# Nanobody design against a Crp/Fnr family transcriptional regulator

Target, a Crp/Fnr family transcriptional regulator from Pseudomonadota (possibly a single domain): MPTDESRLLELFNELNEADRHALIRYAEFLAGRPVAGLPQPQAAAPAEPVLPETPKPIPRPESESVIKAVKRLSESYYMLDKNKLLNETSPLVTEHVMYGKAAEEVIDRLETVFEEHYQAYLERWS

Starting nanobody, numbered sequentially along the chain: QVQLQESGGGLVQAGGSLRLSCAGSGRTSSIYEMAWFRQAPGKEREFVSSISMDDDTTVYRDSVKGRFTIARDNAANAVYLQMNSLKPEDTAVYYCAAGISPTMRAYWGQGTQVTVSS

Structure prediction before any mutation:
């Protein structure tokens, strides 16, 4: 399996020399190493982003199962609270699995549910 | 340090168009996202649109979808907001913001006034 180290080296080898130096300086900062003339950084919990996170652009396949669509939409909208989404997505999955509603119709509704929750997420940023 | 300067605001009649620009200067290589916010008198500042510097993913508040378009200039540290079909409700001071990694800080411009008359 590719590792984080393996992926990092691939990216590093693709960078020009100036960007390689920038990457090293950033890595030193994250590792808590002192930057010349500055206090040592404190270990801190990850900060919440100060601007809204954007969905990952994962294209909808021409054909996919309802379960795969939920996985794809959850990955795209990774910033959303999965517990709140479950209340609205579970009945939609049930319409397909138990009552035979067409997958495309259920997936269209799932996309609407995720987008509505994303709009509510955006409203927290004021 | 990042400095942001908005321009392009003004007075326009309802149904009209304006194009806002935001130019960034300074240490702009750490910007992961650029966004537009607006604030009408007596209201809280609200998100309008954003663009990711990583993959150019754009996001819009529902009330501006289909009317506003955010884009960036390939050659510059700049974004612009094309605003079409303007409504009086769009009247506000529009602010450009840049999100900076790794500090997760936001830098804000000074704002540009947009006034839409009926």
């Amino acid at each position: 399996m590719p590792t984080d180290e393996s992926r990092l080296l691939e990216l590093f080898n693709e960078l020009n020399e100036a960007d390689r130096h920038a990457l090293i300086r950033y890595a030193e900062f994250l590792a808590g190493r002192p930057v010349a003339g500055l206090p040592q950084p404190q270990a801190a919990a990850p900060a919440e982003p100060v601007l809204p996170e954007t969905p990952k652009p994962i294209p909808r396949p021409e054909s996919e199962s309802v379960i795969k669509a939920v996985k794809r939409l959850s990955e795209s909208y990774y910033m959303l609270d999965k517990n709140k989404l479950l209340n609205e997505t579970s009945p939609l999955v049930t319409e397909h699995v138990m009552y035979g509603k067409a997958a495309e119709e259920v997936i269209d509704r799932l996309e609407t549910v995720f987008e509505e929750h994303y709009q509510a997420y955006l409203e927290r940023w004021s | 340090q990042v400095q942001l300067q908005e321009s392009g605001g003004g007075l326009v009649q309802a149904g009209g168009s304006l194009r806002l620009s935001c130019a960034g200067s300074g240490r702009t290589s750490s910007i992961y996202e650029m966004a537009w916010f607006r604030q009408a008198p007596g209201k809280e500042r609200e998100f309008v649109s954003s663009i990711s510097m990583d993959d150019d993913t754009t996001v819009y508040r529902d009330s501006v979808k289909g009317r506003f378009t955010i884009a960036r200039d390939n050659a510059a540290n700049a974004v612009y907001l094309q605003m079409n079909s303007l409504k009086p409700e769009d009247t506000a001071v529009y602010y450009c913001a840049a999100g900076i990694s790794p500090t997760m800080r936001a830098y804000w411009g000074q704002g540009t006034q947009v006034t839409v008359s009926s």

All structures and binding outcomes here are computed, and none is an experimental measurement.

## Round 1: p.Gly99Ala

The binder's CDR3 carries p.Gly99Ala, replacing a glycine that only grazes target Leu51. The model estimates that this boosts binding, and the variant becomes the best design so far.

Ala99 rests against Leu51, and the binder's framework residues Phe37 and Arg45 gain contact with target Ser126. The added methyl group probably fills a small gap beside the leucine.

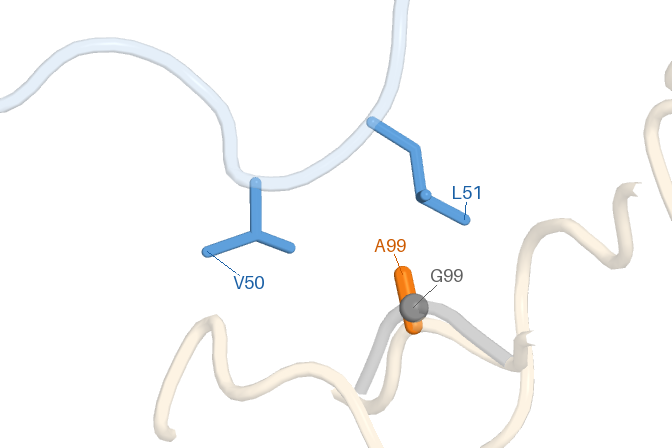
Binder p.Gly99Ala near target Val50 and Leu51, with the old binder overlaid on the new pose, the old side chain gray, the new one orange and target residues blue. These views use one predicted model apiece and draw its polar contacts as dashes; only those that persist from model to model count as bonds in the text.

## Round 2: p.Asp55Ser, p.Pro102Leu and p.Ala106Tyr

Before mutation, binder Asp55 in CDR2 lies against target Pro57. In CDR3, Pro102 has no lasting contact and Ala106 meets target Val50. Relative to the best design so far, the three changes make the predicted interaction much weaker, and they are dropped.

The model finds no reliable pose. Tyrosine may be too bulky beside Val50, or losing the proline may loosen CDR3, but the effects cannot be separated.

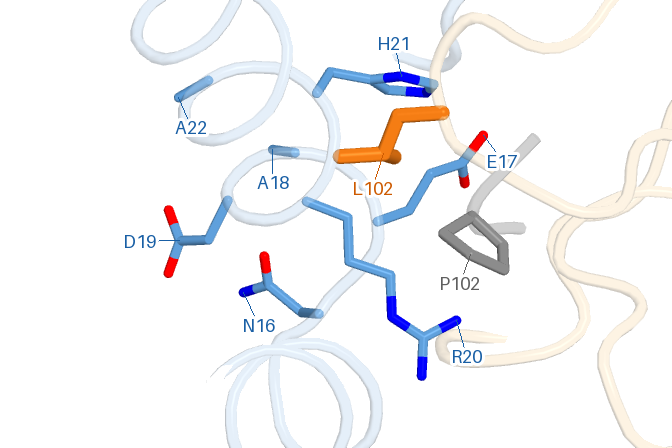
Binder p.Pro102Leu, overlaid on the earlier pose, with target residues Asn16 to Ala22.

## Round 3: p.Tyr32His and p.Asp54Asn

Binder Tyr32 in CDR1 brushes target Val50, while binder Asp54 in CDR2 makes no consistent contact. In the model, the pair seems strongly unfavorable to binding, and neither mutation is kept.

The variant cannot be placed with confidence. Such sparse contacts do not explain the loss, though either residue might help shape its own loop.

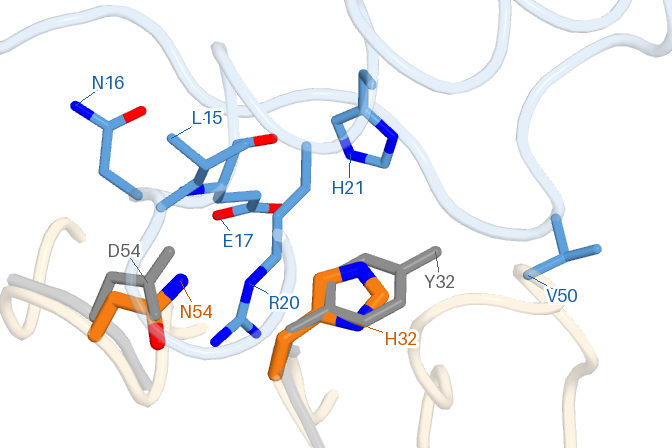
Binder p.Tyr32His and p.Asp54Asn, overlaid on the earlier pose, with target residues including Asn16, Arg20 and Val50.

## Round 4: p.Asp55Thr and p.Arg105Met

These mutations replace binder Asp55, which touches target Pro57, and CDR3's Arg105, at the edge of target Val50. The model estimates that they sharply diminish binding, so the best design so far stands.

No dependable pose emerges. Asp55 is also replaced in round 2, which suggests it may support CDR2, but neither round tests it alone.

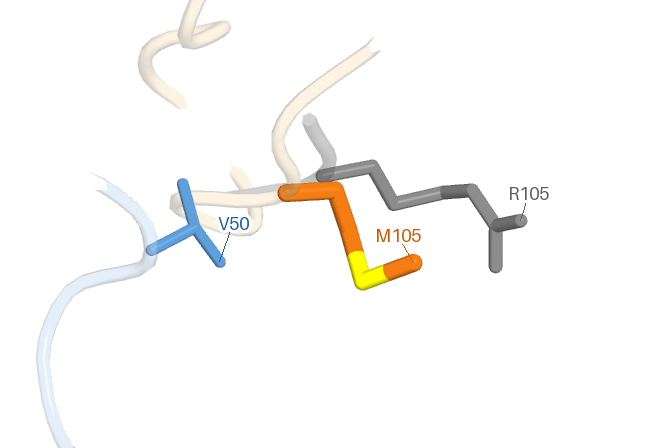
Binder p.Arg105Met, overlaid on the earlier pose, with target Val50.

## Round 5: p.Glu33Gln and p.Ser52Leu

Binder Glu33 in CDR1 sits against target Leu51, and binder Ser52 in CDR2 just reaches target Thr54. Compared with the best design so far, the two mutations make the predicted interaction stronger, and both are carried forward.

Gln33 keeps the Leu51 contact and adds a hydrogen bond to the backbone of target Pro52, while binder Leu52 settles against Thr54. The pose shifts: binder Pro102 forms a backbone-to-backbone hydrogen bond with target Val50, and binder Asp55 leaves target Pro57. Unlike glutamate, glutamine can donate a hydrogen bond and brings no charge to this nonpolar stretch, and leucine offers more packing surface than serine. Either or both could account for the gain.

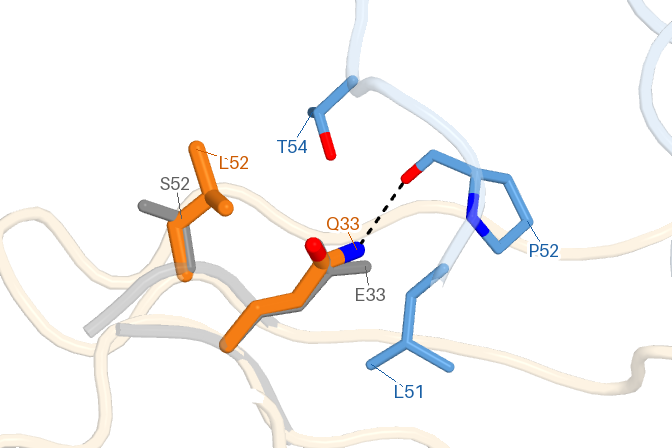
Binder p.Glu33Gln and p.Ser52Leu with target Leu51, Pro52 and Thr54, the old binder overlaid on the new pose.

## Round 6: p.Thr57Leu, p.Pro102Gly and p.Ala106Pro

Binder Thr57 in CDR2 contacts target Thr54. In CDR3, Pro102 holds the backbone hydrogen bond to target Val50, and Ala106 lies against Val50 and Leu51. The combination appears highly unfavorable to predicted binding and is set aside.

The model gives no trustworthy pose to inspect. Moving a proline within CDR3 while enlarging a CDR2 side chain may be too much to accommodate at once.

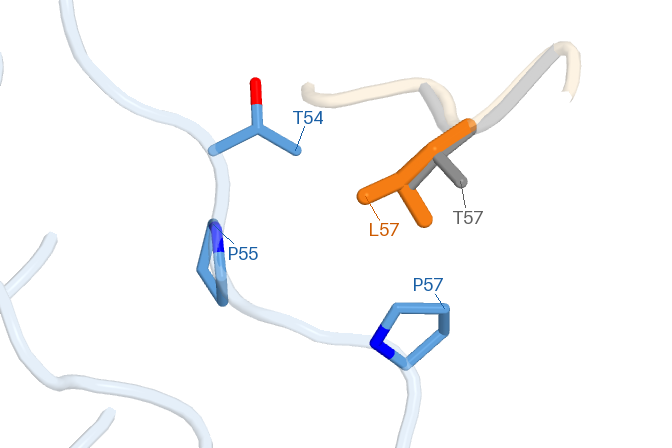
Binder p.Thr57Leu, overlaid on the earlier pose, with target Thr54, Pro55 and Pro57.

## Round 7: p.Thr57Leu and p.Arg105Glu

Binder Thr57, in contact with target Thr54, again becomes leucine, and the charge reverses at binder Arg105, which skims target Val50. The model estimates essentially no change in binding, so the best design so far is retained.

Leu57 reaches both Thr54 and target Pro57, Glu105 stays peripheral, and binder Pro102 loses its hydrogen bond to Val50. The gain and loss may offset each other. Leucine can evidently fit here, at least in this combination.

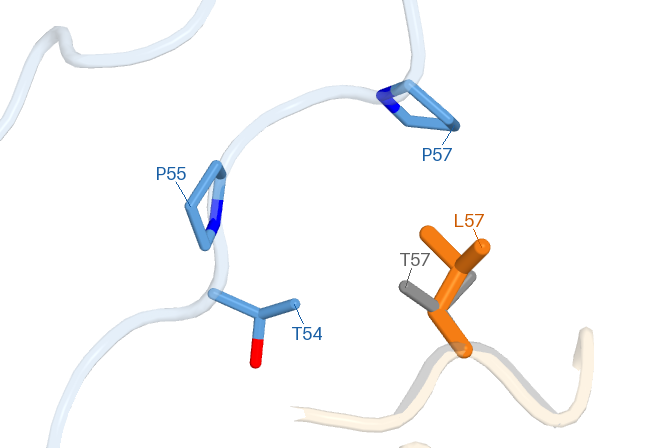
Binder p.Thr57Leu with target Thr54, Pro55 and Pro57, the old binder overlaid on the new pose.

## Round 8: p.Thr57Val, p.Pro102Gly and p.Ala106Pro

The binder again gives up Thr57 beside target Thr54, Pro102 with its hydrogen bond to target Val50, and Ala106 against Val50 and Leu51. Relative to the best design so far, this set strengthens the predicted interaction, and all three mutations are adopted.

Val57 touches target Thr54 and Pro57, and Pro106 maintains contact with Val50 and Leu51. Gly102 makes no persistent contact, and binder Val59 loses touch with target Leu122. Only valine in place of leucine distinguishes this variant from round 6. Valine keeps threonine's branched shape while removing its hydroxyl, which may suit this CDR3 arrangement. Since leucine is tolerated in round 7, the preference seems to depend on context.

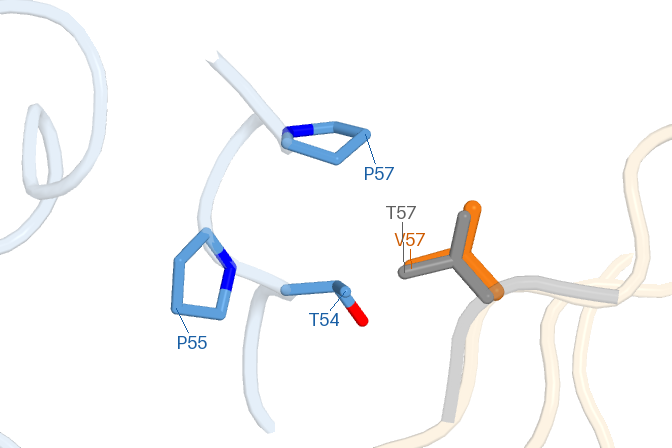
Binder p.Thr57Val with target Thr54, Pro55 and Pro57.

## Round 9: p.Ala99Arg

Binder Ala99, nestled against target Leu51, becomes arginine. In the model, this seems severely unfavorable to binding, and alanine stays.

No convincing pose is found. This single mutation, read alongside round 1, suggests a tight nonpolar space that welcomes a methyl group but cannot hold a long, charged side chain.

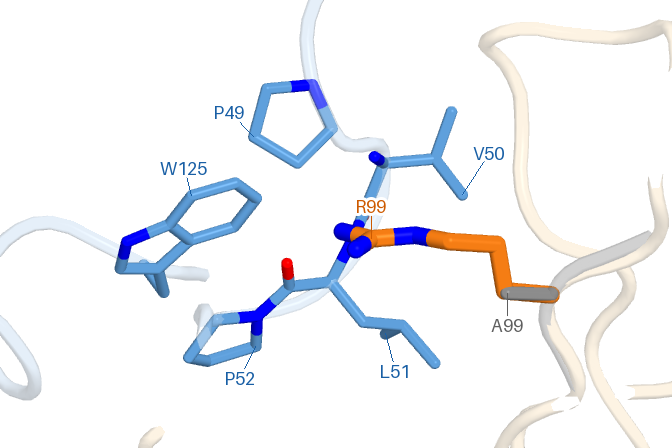
Binder p.Ala99Arg, overlaid on the earlier pose, with target residues Pro49 to Pro52 and Trp125.

## Round 10: p.Ala97Leu and p.Thr103Tyr

Two small residues in the binder's CDR3 are enlarged: Ala97, which grazes target Leu51, and Thr103, which grazes target Val50. The model estimates a steep fall in binding, and the pair is discarded.

The resulting pose is too uncertain to read. Leucine might crowd the base of CDR3, or tyrosine might alter the loop's shape, so a light contact need not mean there is room to grow.

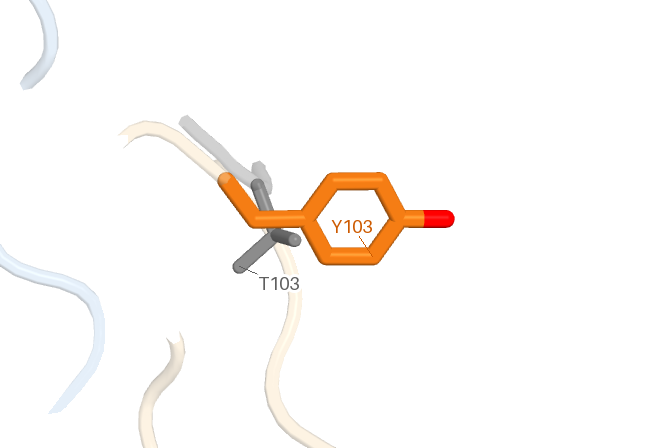
Binder p.Thr103Tyr, overlaid on the earlier pose, with no target residue near enough to draw.

## Round 11: p.Leu52Met, p.Thr103Val and p.Arg105Met

Binder Leu52 leans on target Thr54, while binder Thr103 and Arg105 only brush target Val50. Against the best design so far, these mutations make the predicted interaction weaker, and none is retained.

Met52 still meets Thr54, and Val103 and Met105 remain marginal, so the contacts do not explain the decline. Flexible methionine may fit less snugly than leucine, or the added nonpolar groups in CDR3 may be left exposed.

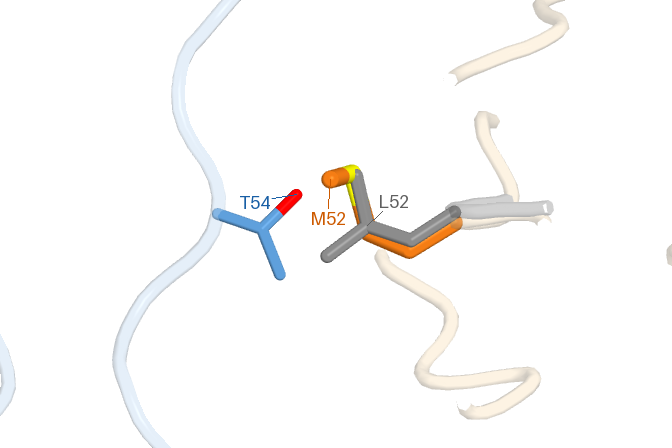
Binder p.Leu52Met with target Thr54.

## Round 12: p.Val59Leu, p.Ala99Ile and p.Thr103Tyr

Binder Val59 in CDR2 bridges target Thr54 and Tyr118. Binder Ala99 touches target Leu51, and Thr103 lies at the fringe of target Val50. Together, the mutations seem very unfavorable to modelled binding, leaving the best design so far in place.

The model cannot settle on a pose. Isoleucine could overfill the space at position 99, as arginine appears to, but Tyr103 recurs from round 10 and Leu59 also adds bulk. No one mutation can be singled out.

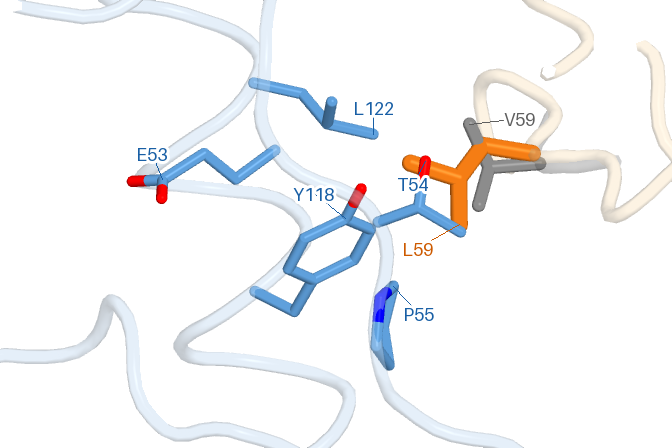
Binder p.Val59Leu, overlaid on the earlier pose, with target residues including Thr54, Tyr118 and Leu122.

## Round 13: p.Thr103Ala and p.Met104Asp

Both Thr103 and Met104 in the binder's CDR3 make only glancing contact with target Val50. The model estimates that the pair improves binding, and the variant becomes the best design so far.

Ala103 and Asp104 are just as peripheral, so no new contact explains the gain. A smaller residue next to a charged one may suit an exposed turn and help position the rest of the loop.

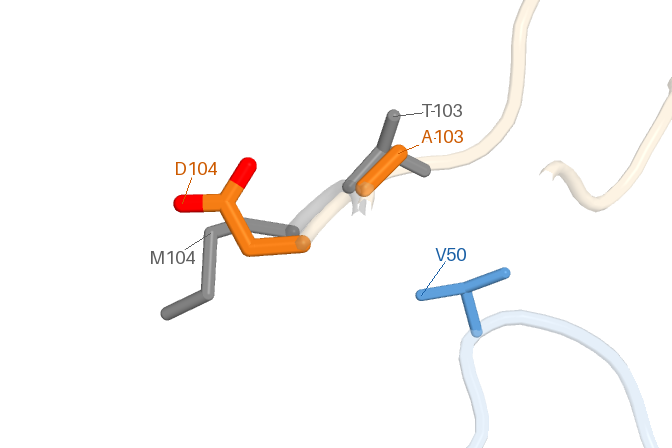
Binder p.Thr103Ala and p.Met104Asp with target Val50.

## Round 14: p.Val57Leu and p.Arg105Glu

Binder Val57 at this point contacts target Thr54 alone, and binder Arg105 skims target Val50. Relative to the best design so far, the mutations leave the predicted interaction neither stronger nor weaker, and they are not adopted.

Leu57 extends to target Pro57 while Glu105 stays at the margin. As in round 7, the extra reach brings no net benefit alongside the charge reversal. Leucine is tolerated here even with Gly102 and Pro106, so its size alone cannot explain round 6.

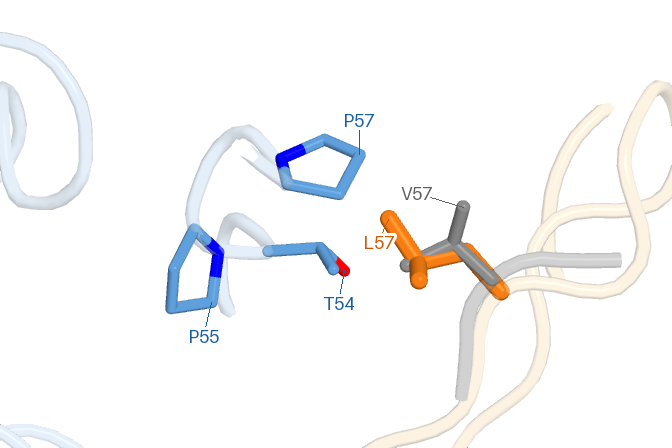
Binder p.Val57Leu with target Thr54, Pro55 and Pro57.

## Round 15: p.Asp104Ser and p.Pro106Ile

Binder Asp104 lightly touches target Val50, and binder Pro106 lies against Val50 and Leu51. In the model, these substitutions appear unfavorable to binding, so both are left behind.

Ser104 and Ile106 reach the same target residues as their predecessors. The cost may instead lie in losing proline's backbone restraint or aspartate's charge.

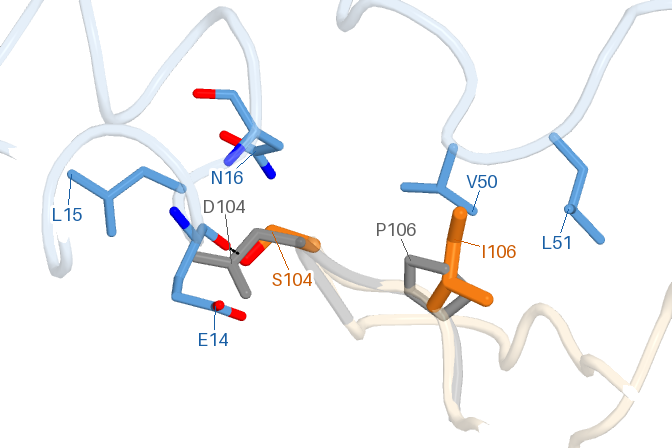
Binder p.Pro106Ile and p.Asp104Ser with target residues including Val50 and Leu51, the old binder overlaid on the new pose.

## Round 16: p.Leu52Pro and p.Pro106Thr

Binder Leu52 rests on target Thr54, and binder Pro106 on target Val50 and Leu51. The model estimates that replacing them greatly diminishes binding, and the best design so far is unchanged.

The binder's new Pro52 scarcely reaches Thr54. Thr106 trades its nonpolar contacts for a hydrogen bond to the Val50 backbone, and binder Val57 regains target Pro57. These additions apparently cannot make up for the lost packing, and proline may also distort CDR2.

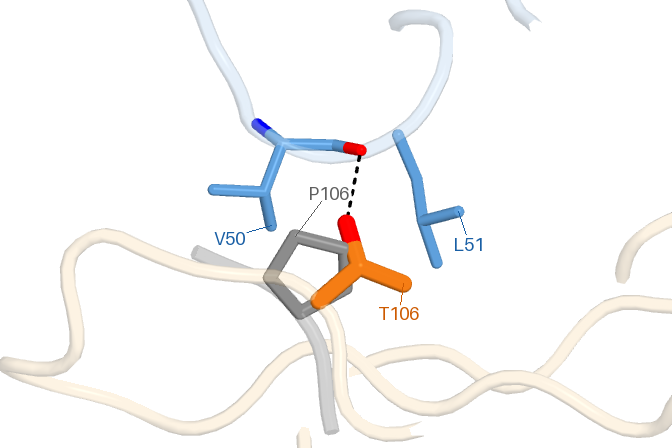
Binder p.Pro106Thr with target Val50 and Leu51.

## The resulting design

The best design overall comes from round 13: QVQLQESGGGLVQAGGSLRLSCAGSGRTSSIYQMAWFRQAPGKEREFVSSILMDDDVTVYRDSVKGRFTIARDNAANAVYLQMNSLKPEDTAVYYCAAAISGADRPYWGQGTQVTVSS

It carries p.Glu33Gln, p.Ser52Leu, p.Thr57Val, p.Gly99Ala, p.Pro102Gly, p.Thr103Ala, p.Met104Asp and p.Ala106Pro. Its predicted binding is far better than that of the starting nanobody, and its interface is modelled with confidence.

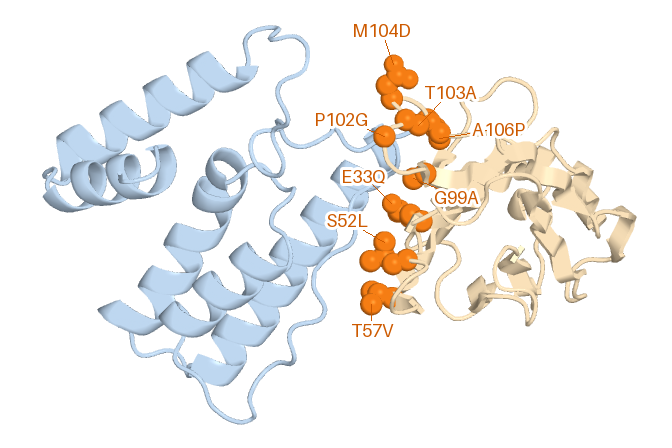
The whole final complex, with the target pale blue, the binder pale orange and side chains that differ from the start as orange spheres.

## What the predictions favor

The predictions favor close nonpolar packing along the target loop from Val50 to Thr54. Target Leu51 is central, surrounded by binder Gln33, Ala35, Phe37, Ala99 and Pro106. Position 99 does best with alanine, and compact Pro106 also covers Val50. Gln33 supplies a neutral hydrogen bond to the backbone of target Pro52, while aliphatic binder residues Leu52, Val57 and Val59 meet target Thr54.

The binder's framework carries much of the remaining interface. Aromatic Phe37 contacts target Trp125 and Ser126, and Phe47 contacts target Pro52 and Leu122. With CDR2's Val59 against target Tyr118 and Leu122, the binder also engages a helix. There, the backbone of binder Tyr60 and binder Asp62 hydrogen-bond to target Gln119. Binder Lys65 forms a salt bridge with target Glu115, although Asp62 places a like charge nearby. These framework residues are never varied, so they are supported only by their modelled contacts.

The clearest thing to avoid is a long, charged residue at binder position 99. On weaker evidence from combined mutations, the predictions also disfavor extra bulk at 59, 97 and 103, changes to Tyr32, Asp54 or Asp55, and replacing Leu52 or Pro106. They favor small Ala103 with charged Asp104 at the rim of the interface, and snug, modestly sized side chains around target Leu51.